The target is a STAS/SEC14 domain-containing protein from Maricaulis, or possibly one domain of it. The site is a helical surface where methionines, leucines and a phenylalanine lie among polar and charged side chains. Nothing here comes from a binding experiment: the structures and outcomes are all computed predictions.

Target sequence: MPVILEAGSPASLLLVRFSGTLAPDGAAEDLARISEESAGYSALLADWREAEIALSTIEFMSLTDDWFRMPAARLKAAHIFHAERHKDQAMLFQTKGFLVGGQFRVFSEYGEARSWLDAWTGPRA

Starting binder, 64 residues: ERAVTKEELEEAMKGLSPSQLRPFFIVLGYEIIKGQKKYKSPRAYERWYRRLMRKFVEYLHLMK

Folding the sequences together gives this model.
């Protein structure tokens, strides 16, 4: 699955963009690669909006379970899901994350996610 | 850690639509099955289950 990883602004932010099909036989490996790359970063913005999540509900729950055990899940993170195509997945992800107590939030708009991530370091107007 | 009562759970669900509750029950069912496999001591399982249910009740109130 194509996953695009790049340093953001500030450079301590890892930008993750999913741009293909997330399938059962490769999804966990893709997330593990993201977690490995996340070393040295202090925050994460994961944009899922272009992903086709080709996972059953149980497969997606297993994937989110795997993610929240990974080192990257300890970073302050914004996750962006498509408001309509990913409504169920966004709610499942948020619910699981709430149970484990991670520093994350789920959004459907890039601007809101970015504002939330920037809030602690941005200028006060 | 006290158990979540039926009344507490019903109050937490009050005002939420079936579509709002569906992801909650999917996640809850998944976690319960994992917990039954992970915790072999009845005492450990009960402590974990009580904590799980309290967090779900808290989450349901936040959804409102």
């Amino acid at each position: 699955m194509p996953v695009i990883l790049e340093a953001g602004s500030p450079a301590s932010l890892l930008l993750v963009r999913f741009s293909g099909t997330l399938a059962p036989d490769g999804a966990a490996e893709d997330l593990a690669r993201i977690s490995e790359e996340s070393a040295g970063y202090s925050a994460l913005l994961a944009d899922w909006r272009e992903a086709e999540i080709a996972l059953s509900t149980i497969e997606f729950m297993s994937l989110t379970d795997d993610w929240f055990r990974m080192p990257a899940a300890r970073l302050k993170a914004a996750h962006i899901f498509h408001a309509e195509r990913h409504k169920d997945q966004a709610m499942l992800f948020q619910t699981k994350g709430f149970l484990v107590g991670g520093q994350f939030r789920v959004f459907s708009e890039y601007g809101e996610a970015r504002s939330w991530l920037d809030a602690w370091t941005g200028p006060r107007a | 850690e006290r158990a979540v009562t039926k009344e507490e759970l019903e109050e937490a669900m009050k005002g939420l639509s079936p579509s709002q509750l569906r992801p909650f029950f999917i996640v809850l069912g998944y976690e319960i099955i994992k917990g039954q496999k992970k915790y072999k001591s009845p005492r450990a399982y009960e402590r974990w289950y009580r904590r799980l249910m309290r967090k779900f009740v808290e989450y349901l109130h936040l959804m409102k």

The binder meets the site with two helices. On helix 2, Pro23, Ile26, Val27 and Tyr30 cover a patch around target Met61 and Leu92, while Glu31 and Lys34 form salt bridges with target Lys96 and Asp65, respectively. Helix 3, from Leu52 to Leu62, lies along target Gln94, Thr95, Phe98 and Leu99. All swaps are in the binder, and each variant is compared with the reference, the best design up to that point.

What Glu58→Arg + Tyr59→Met produces is essentially unaltered predicted binding, so the starting design remains the reference. Arg58 gives up the glutamate's contact with target Phe98. Met59 loses the tyrosine's hydrogen bonds to target Gln94 and Thr95, but still lies against Thr95 and Phe98 and reaches Leu99, which may compensate.

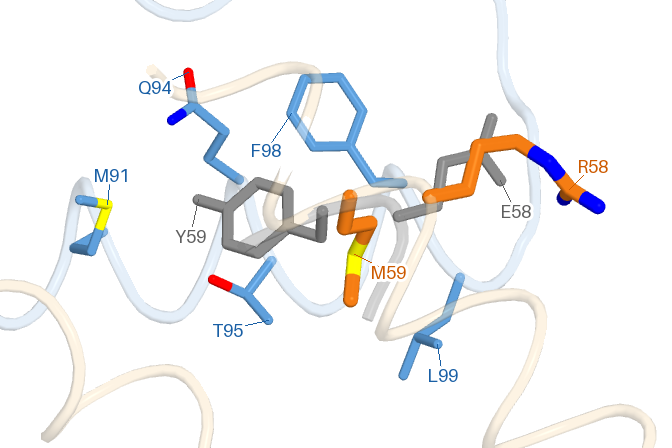
Tyr59→Met and Glu58→Arg near target Gln94, Thr95, Phe98 and Leu99, with old side chains gray, new ones orange and target residues blue. Dashes in these pictures mark polar contacts in a single prediction; only those that persist from model to model count as bonds in the text.

As for Phe56→Met + Leu62→Met, the modelled binder ends up binding about as well as before, and the reference stands. Met56 keeps target Leu99 while letting go of Thr95, and Met62 takes over the contact with target Phe98. Flexible, nonpolar methionine seems an adequate substitute at both positions.

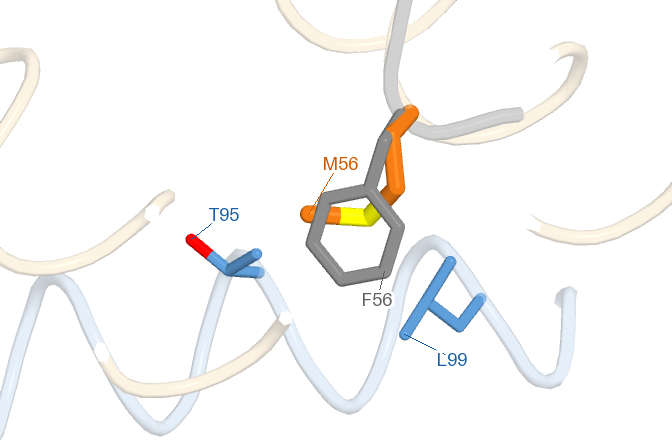
Phe56→Met beside target Thr95 and Leu99.

What Gln20→Ala + Glu31→Tyr does to predicted binding is weaken it, and we keep the reference. The variant has no reliable placement on the target. Gln20 only grazed target Met91, so I suspect the loss of Glu31's salt bridge to target Lys96, which a neutral tyrosine cannot make.

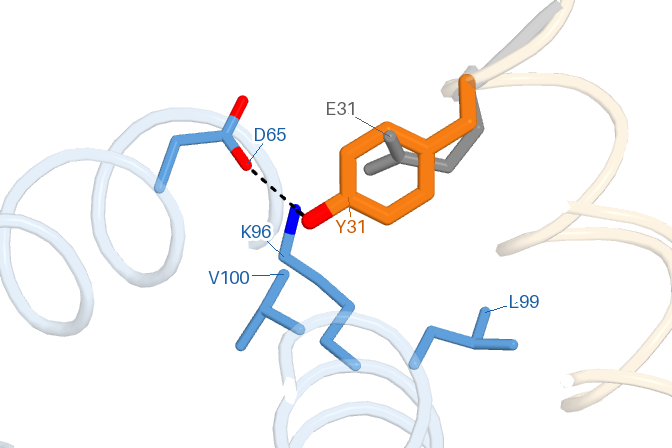
Glu31→Tyr with target Asp65, Lys96, Leu99 and Val100.

For this binder, Ile26→Thr + Glu58→Asp is computed to be roughly binding-neutral and is not adopted. The smaller Thr26 leaves target Thr57 but holds Leu92, and the shorter Asp58 only brushes target Phe98. Apparently neither lost contact was contributing much.

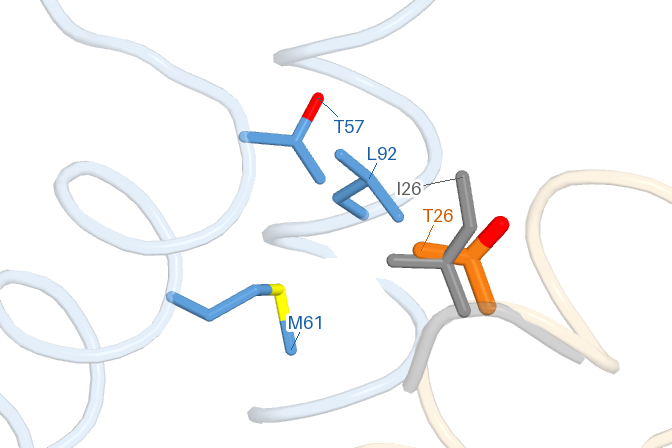
Ile26→Thr against target Thr57, Met61 and Leu92.

In this binder, Val27→Ile + Phe56→Lys reduces predicted binding and is dropped. No dependable pose emerges. Val27 sat among target Met61, Leu92 and Thr95, where an extra carbon might crowd, and lysine brings a charge to where Phe56 covered target Thr95 and Leu99. Either could be responsible.

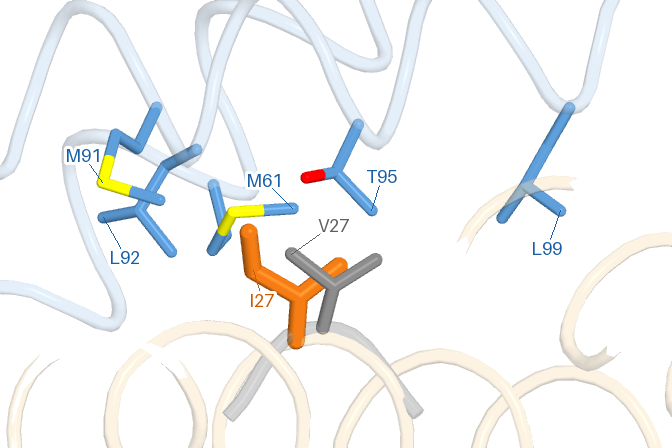
Val27→Ile, overlaid on the reference pose, among target Met61, Leu92 and Thr95.

What Pro23→Asn + Phe24→Ala produces is much tighter predicted binding, and this becomes the reference. Asn23 keeps the proline's packing on target Met91 and Leu92 and adds a hydrogen bond to Asp88, a good use of an amide where a nonpolar patch meets an acid. Phe24 had no consistent contact, and Ala24 just skims target Thr95. Binder Gln20 also settles onto target Met91, and binder Lys55 hydrogen-bonds to the backbone of target Phe98. The bond to Asp88 is an appealing explanation, but removing the bulky ring may matter too.

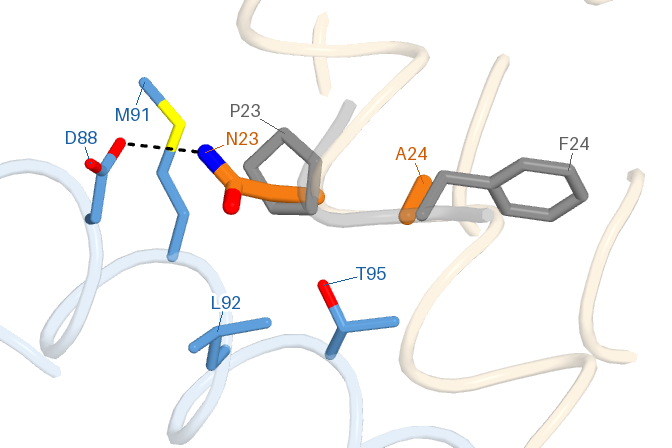
Pro23→Asn and Phe24→Ala facing target Asp88, Met91, Leu92 and Thr95.

As for Lys55→Trp + Tyr59→Ile, the binder is predicted to end up binding far worse, so the reference holds. The complex no longer has a trustworthy arrangement. Tryptophan replaces a slender lysine that lay on target Leu99 and reached the Phe98 backbone, while isoleucine replaces the ring spanning target Gln94, Thr95 and Phe98. I cannot separate their effects.

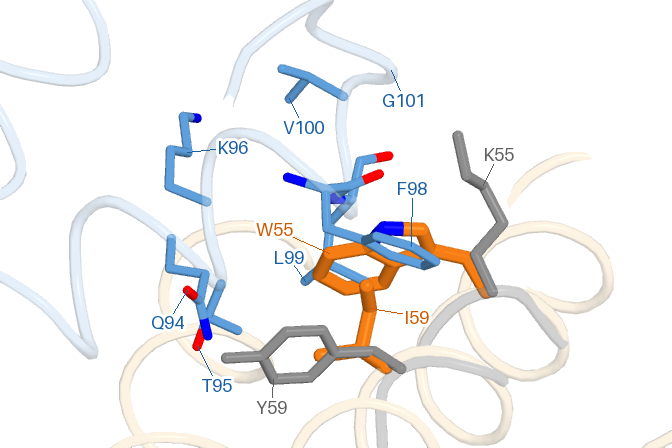
Lys55→Trp and Tyr59→Ile, overlaid on the reference pose, along target Gln94, Thr95, Phe98 and Leu99.

What Gln20→Phe + Ile26→Thr does to modelled binding is strengthen it greatly, giving a new reference. Phe20 rests on target Met91 as the glutamine did, but an aromatic ring is a better partner for methionine's sulfur and nonpolar chain. Thr26 again keeps target Leu92 and leaves Thr57. Since that swap was in a neutral pair earlier, Phe20 is the likelier contributor, though the background has changed.

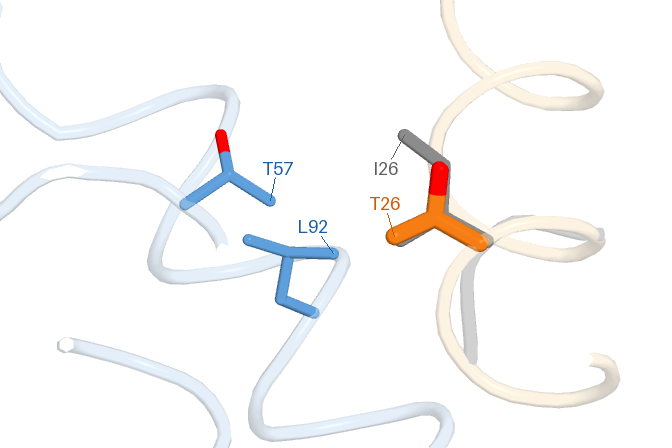
Ile26→Thr next to target Thr57 and Leu92.

For this binder, Phe20→Tyr + Glu31→Asp severely hinders predicted binding and is set aside. Tyr20 still contacts target Met91, and Asp31 still pairs with target Lys96, but without the glutamate's packing against it. The pose shifts, and binder Lys34 no longer packs on target Asp65. Keeping the salt bridge is not enough to protect this variant.

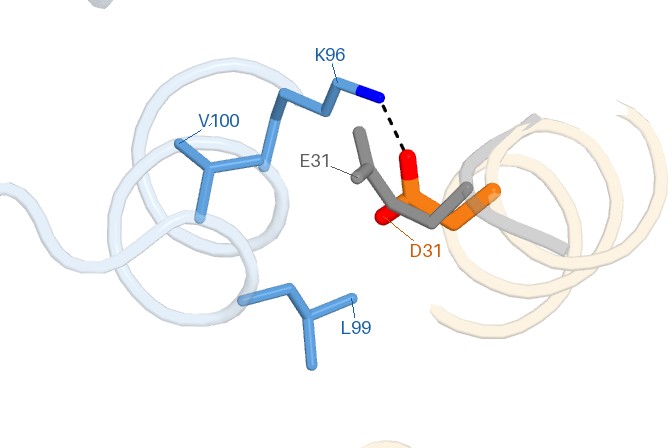
Glu31→Asp near target Lys96, Leu99 and Val100.

In this binder, Phe20→Tyr + Glu31→Ala sharply reduces computed binding, leaving the reference in place. Tyr20 stays on target Met91, while Ala31 makes no lasting contact, so the bridge to target Lys96 is gone. Binder Asn23 and Tyr30 also lose packing on target Asp88 and Asp65, respectively. Tyr20 is shared with the previous variant, so its hydroxyl remains a suspect as well.

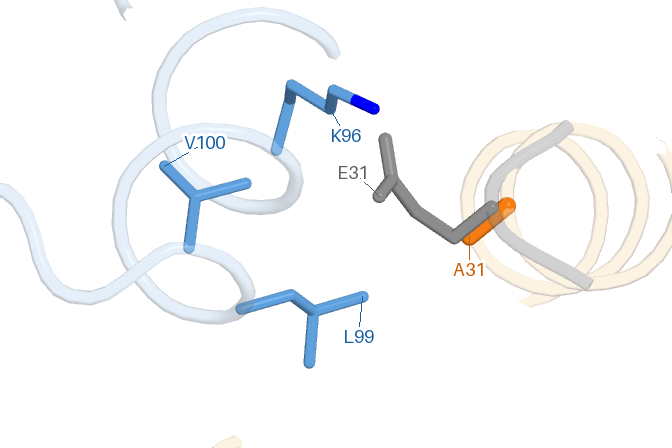
Glu31→Ala near target Lys96, Leu99 and Val100.

What Glu31→Asp + Phe56→Leu produces is much weaker predicted binding, and it is discarded. No convincing pose is found. Phe20 is intact this time, which adds to the case that position 31 needs glutamate's reach toward target Lys96, although leucine may also cover target Leu99 less well than Phe56 did.

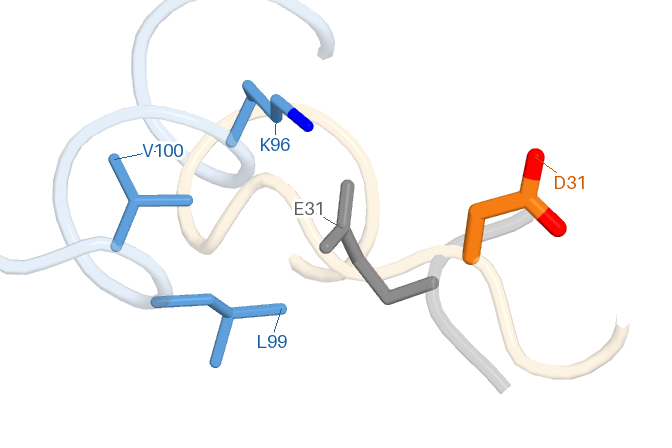
Glu31→Asp, overlaid on the reference pose, by target Lys96, Leu99 and Val100.

As for Ser19→Arg + Glu58→Phe, the modelled binder ends up binding better, and both swaps enter the reference. Ser19 scarcely reached target Met91, whereas the long Arg19 lies along target Lys87 and forms a salt bridge with Asp88, despite the like charge on the lysine. Phe58 offers target Phe98 an aromatic partner in place of an acid. Either could account for the gain, which comes even as binder Tyr59 loses its hydrogen bond to target Gln94.

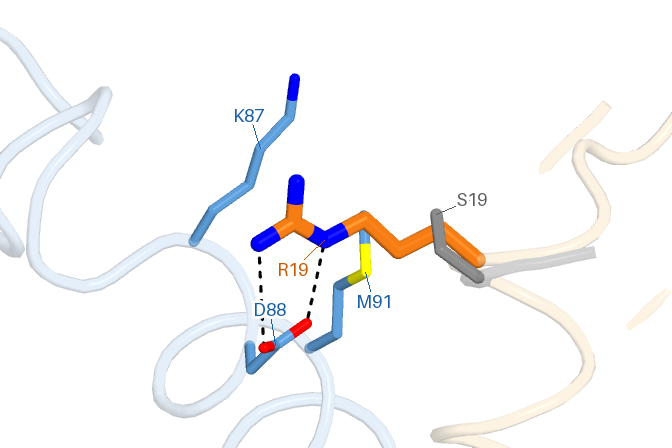
Ser19→Arg with target Lys87, Asp88 and Met91.

What Thr26→Tyr + Tyr59→Thr does to predicted binding is leave it about as is, and the reference is unchanged. Tyr26 extends from target Leu92 to Thr57 and Met61. Thr59 still touches target Thr95 and Phe98 but loses the hydrogen bonds to Thr95, and binder Phe58 comes off Phe98. A gain on one helix may be offsetting a loss on the other.

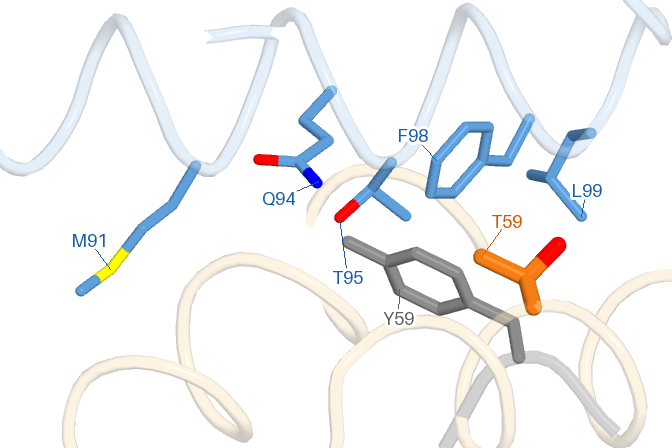
Tyr59→Thr beside target Gln94, Thr95 and Phe98.

For this binder, Phe20→Ile + Glu31→Arg is expected to hinder binding greatly, so it is not kept. The binder's position becomes uncertain. Arginine puts a positive charge where the glutamate paired with target Lys96, which should be repulsive, and isoleucine removes the ring from target Met91.

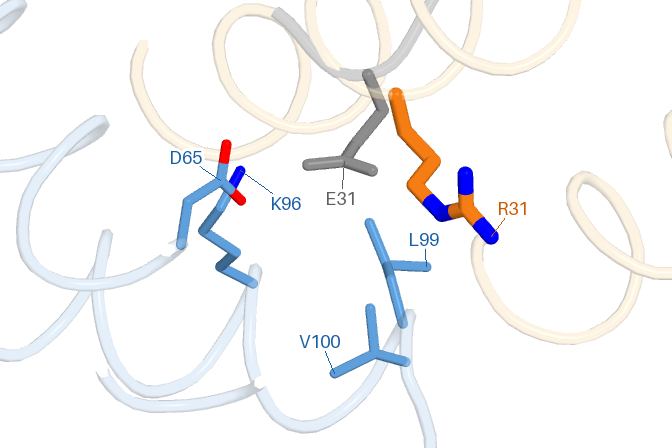
Glu31→Arg near target Asp65 and Lys96.

In this binder, Tyr30→Glu + Met63→Lys strongly reduces predicted binding and is rejected. There is no well-defined pose. Met63 had only a glancing contact with target Gln94, whereas Tyr30 lay across target Met61 and Asp65. Replacing that ring with an acid beside Asp65 is the more plausible cause.

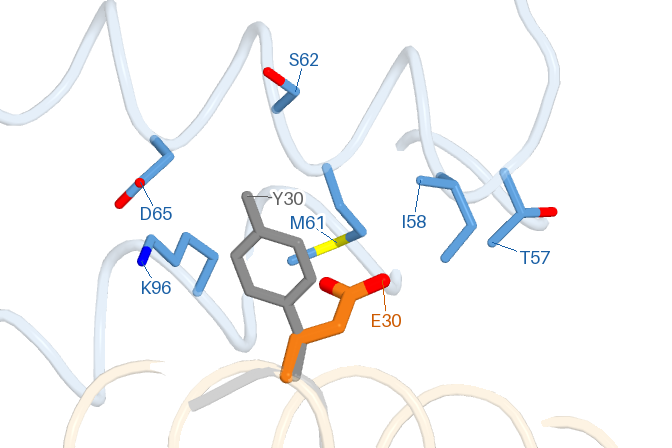
Tyr30→Glu, overlaid on the reference pose, near target Met61 and Asp65.

What Thr26→Ser + Lys64→Arg produces is much the same predicted binding, so the reference stays. Ser26 touches target Met61 instead of Leu92, and neither side chain at the binder's terminal position 64 engages the target consistently. Position 26 looks tolerant of very different sizes.

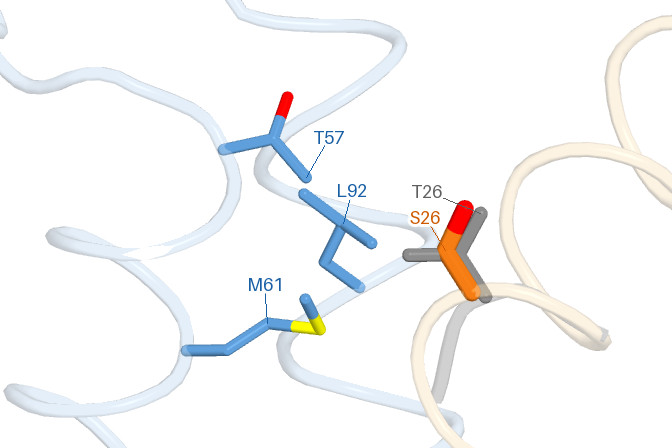
Thr26→Ser among target Thr57, Met61 and Leu92.

As for Val27→Asn + Tyr59→Phe, the computed binder ends up binding far worse, and neither swap is retained. It cannot be placed with confidence. Asparagine brings a polar amide into the largely nonpolar seat Val27 occupied among target Met61, Leu92, Thr95 and Lys96. Phe59 lacks the hydroxyl that bonded to Thr95, but methionine and threonine variants managed without that bond, so I lean toward Asn27 as the cause.

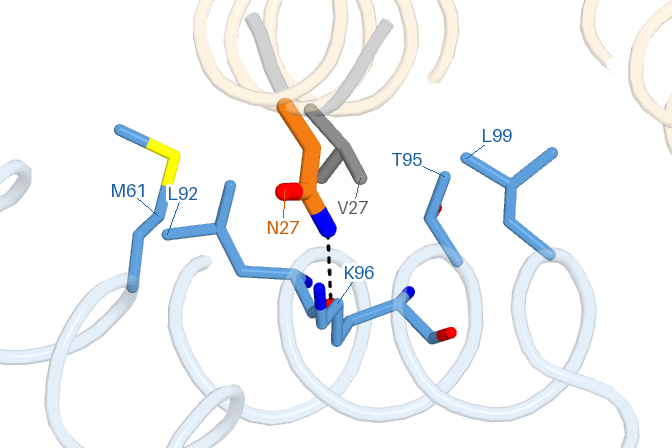
Val27→Asn among target Met61, Leu92, Thr95 and Lys96.

What Asn23→Gly + Tyr59→Leu does to predicted binding is weaken it greatly, and the reference is retained. Gly23 loses the hydrogen bond to target Asp88 and hardly reaches Met91 and Leu92, while binder Arg19 and Thr26 slip off target Lys87 and Leu92, respectively. Leu59 keeps target Thr95 and Phe98 without hydrogen bonds, much as Thr59 did. That points toward the glycine, which may also loosen the helix.

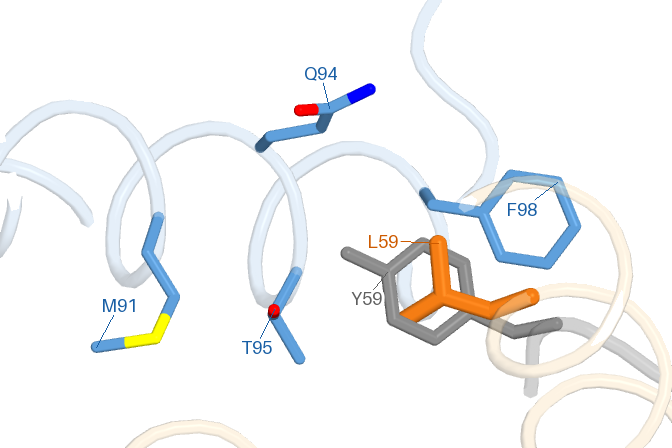
Tyr59→Leu beside target Gln94, Thr95 and Phe98.

The best design overall carries Ser19→Arg + Gln20→Phe + Pro23→Asn + Phe24→Ala + Ile26→Thr + Glu58→Phe. It is predicted to bind far better than the start, with a confidently modelled interface.

Its sequence: ERAVTKEELEEAMKGLSPRFLRNAFTVLGYEIIKGQKKYKSPRAYERWYRRLMRKFVFYLHLMK

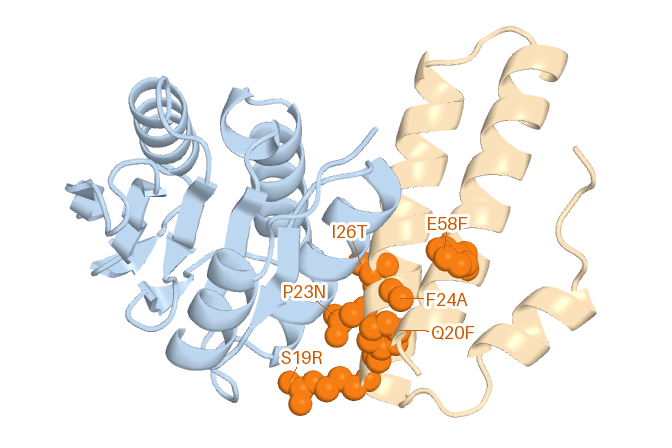
The whole final complex, with the target pale blue, the binder pale orange and side chains that differ from the start shown as orange spheres.

Because the swaps came in pairs, the preferences of single positions are inferences. On binder helix 2, the predictions favor a long cation at 19 and an amide at 23, both addressing target Asp88, with phenylalanine at 20 on target Met91 and a small residue at 24. They favor compact, nonpolar Val27 in the seat formed by target Met61, Leu92 and Thr95, and the Tyr30 ring over target Met61 and Asp65. Glu31 is best left paired with target Lys96, since every variant that changed it lost predicted binding. Lys34, bridging to target Asp65, was never varied, and position 26 is permissive.

On helix 3, the predictions favor nonpolar cover for target Phe98 and Leu99, supplied by binder Leu52, Phe56, Phe58, Leu62 and the stem of Lys55, with methionine tolerated at 56 and 62. Tyr59 suits target Thr95 and Phe98, though its hydrogen bonds appear dispensable. The changes to be wariest of are glycine at 23, a larger or polar residue at 27, an acid at 30, a shorter, neutral or positive side chain at 31, a bulky ring at 55 and a charge at 56.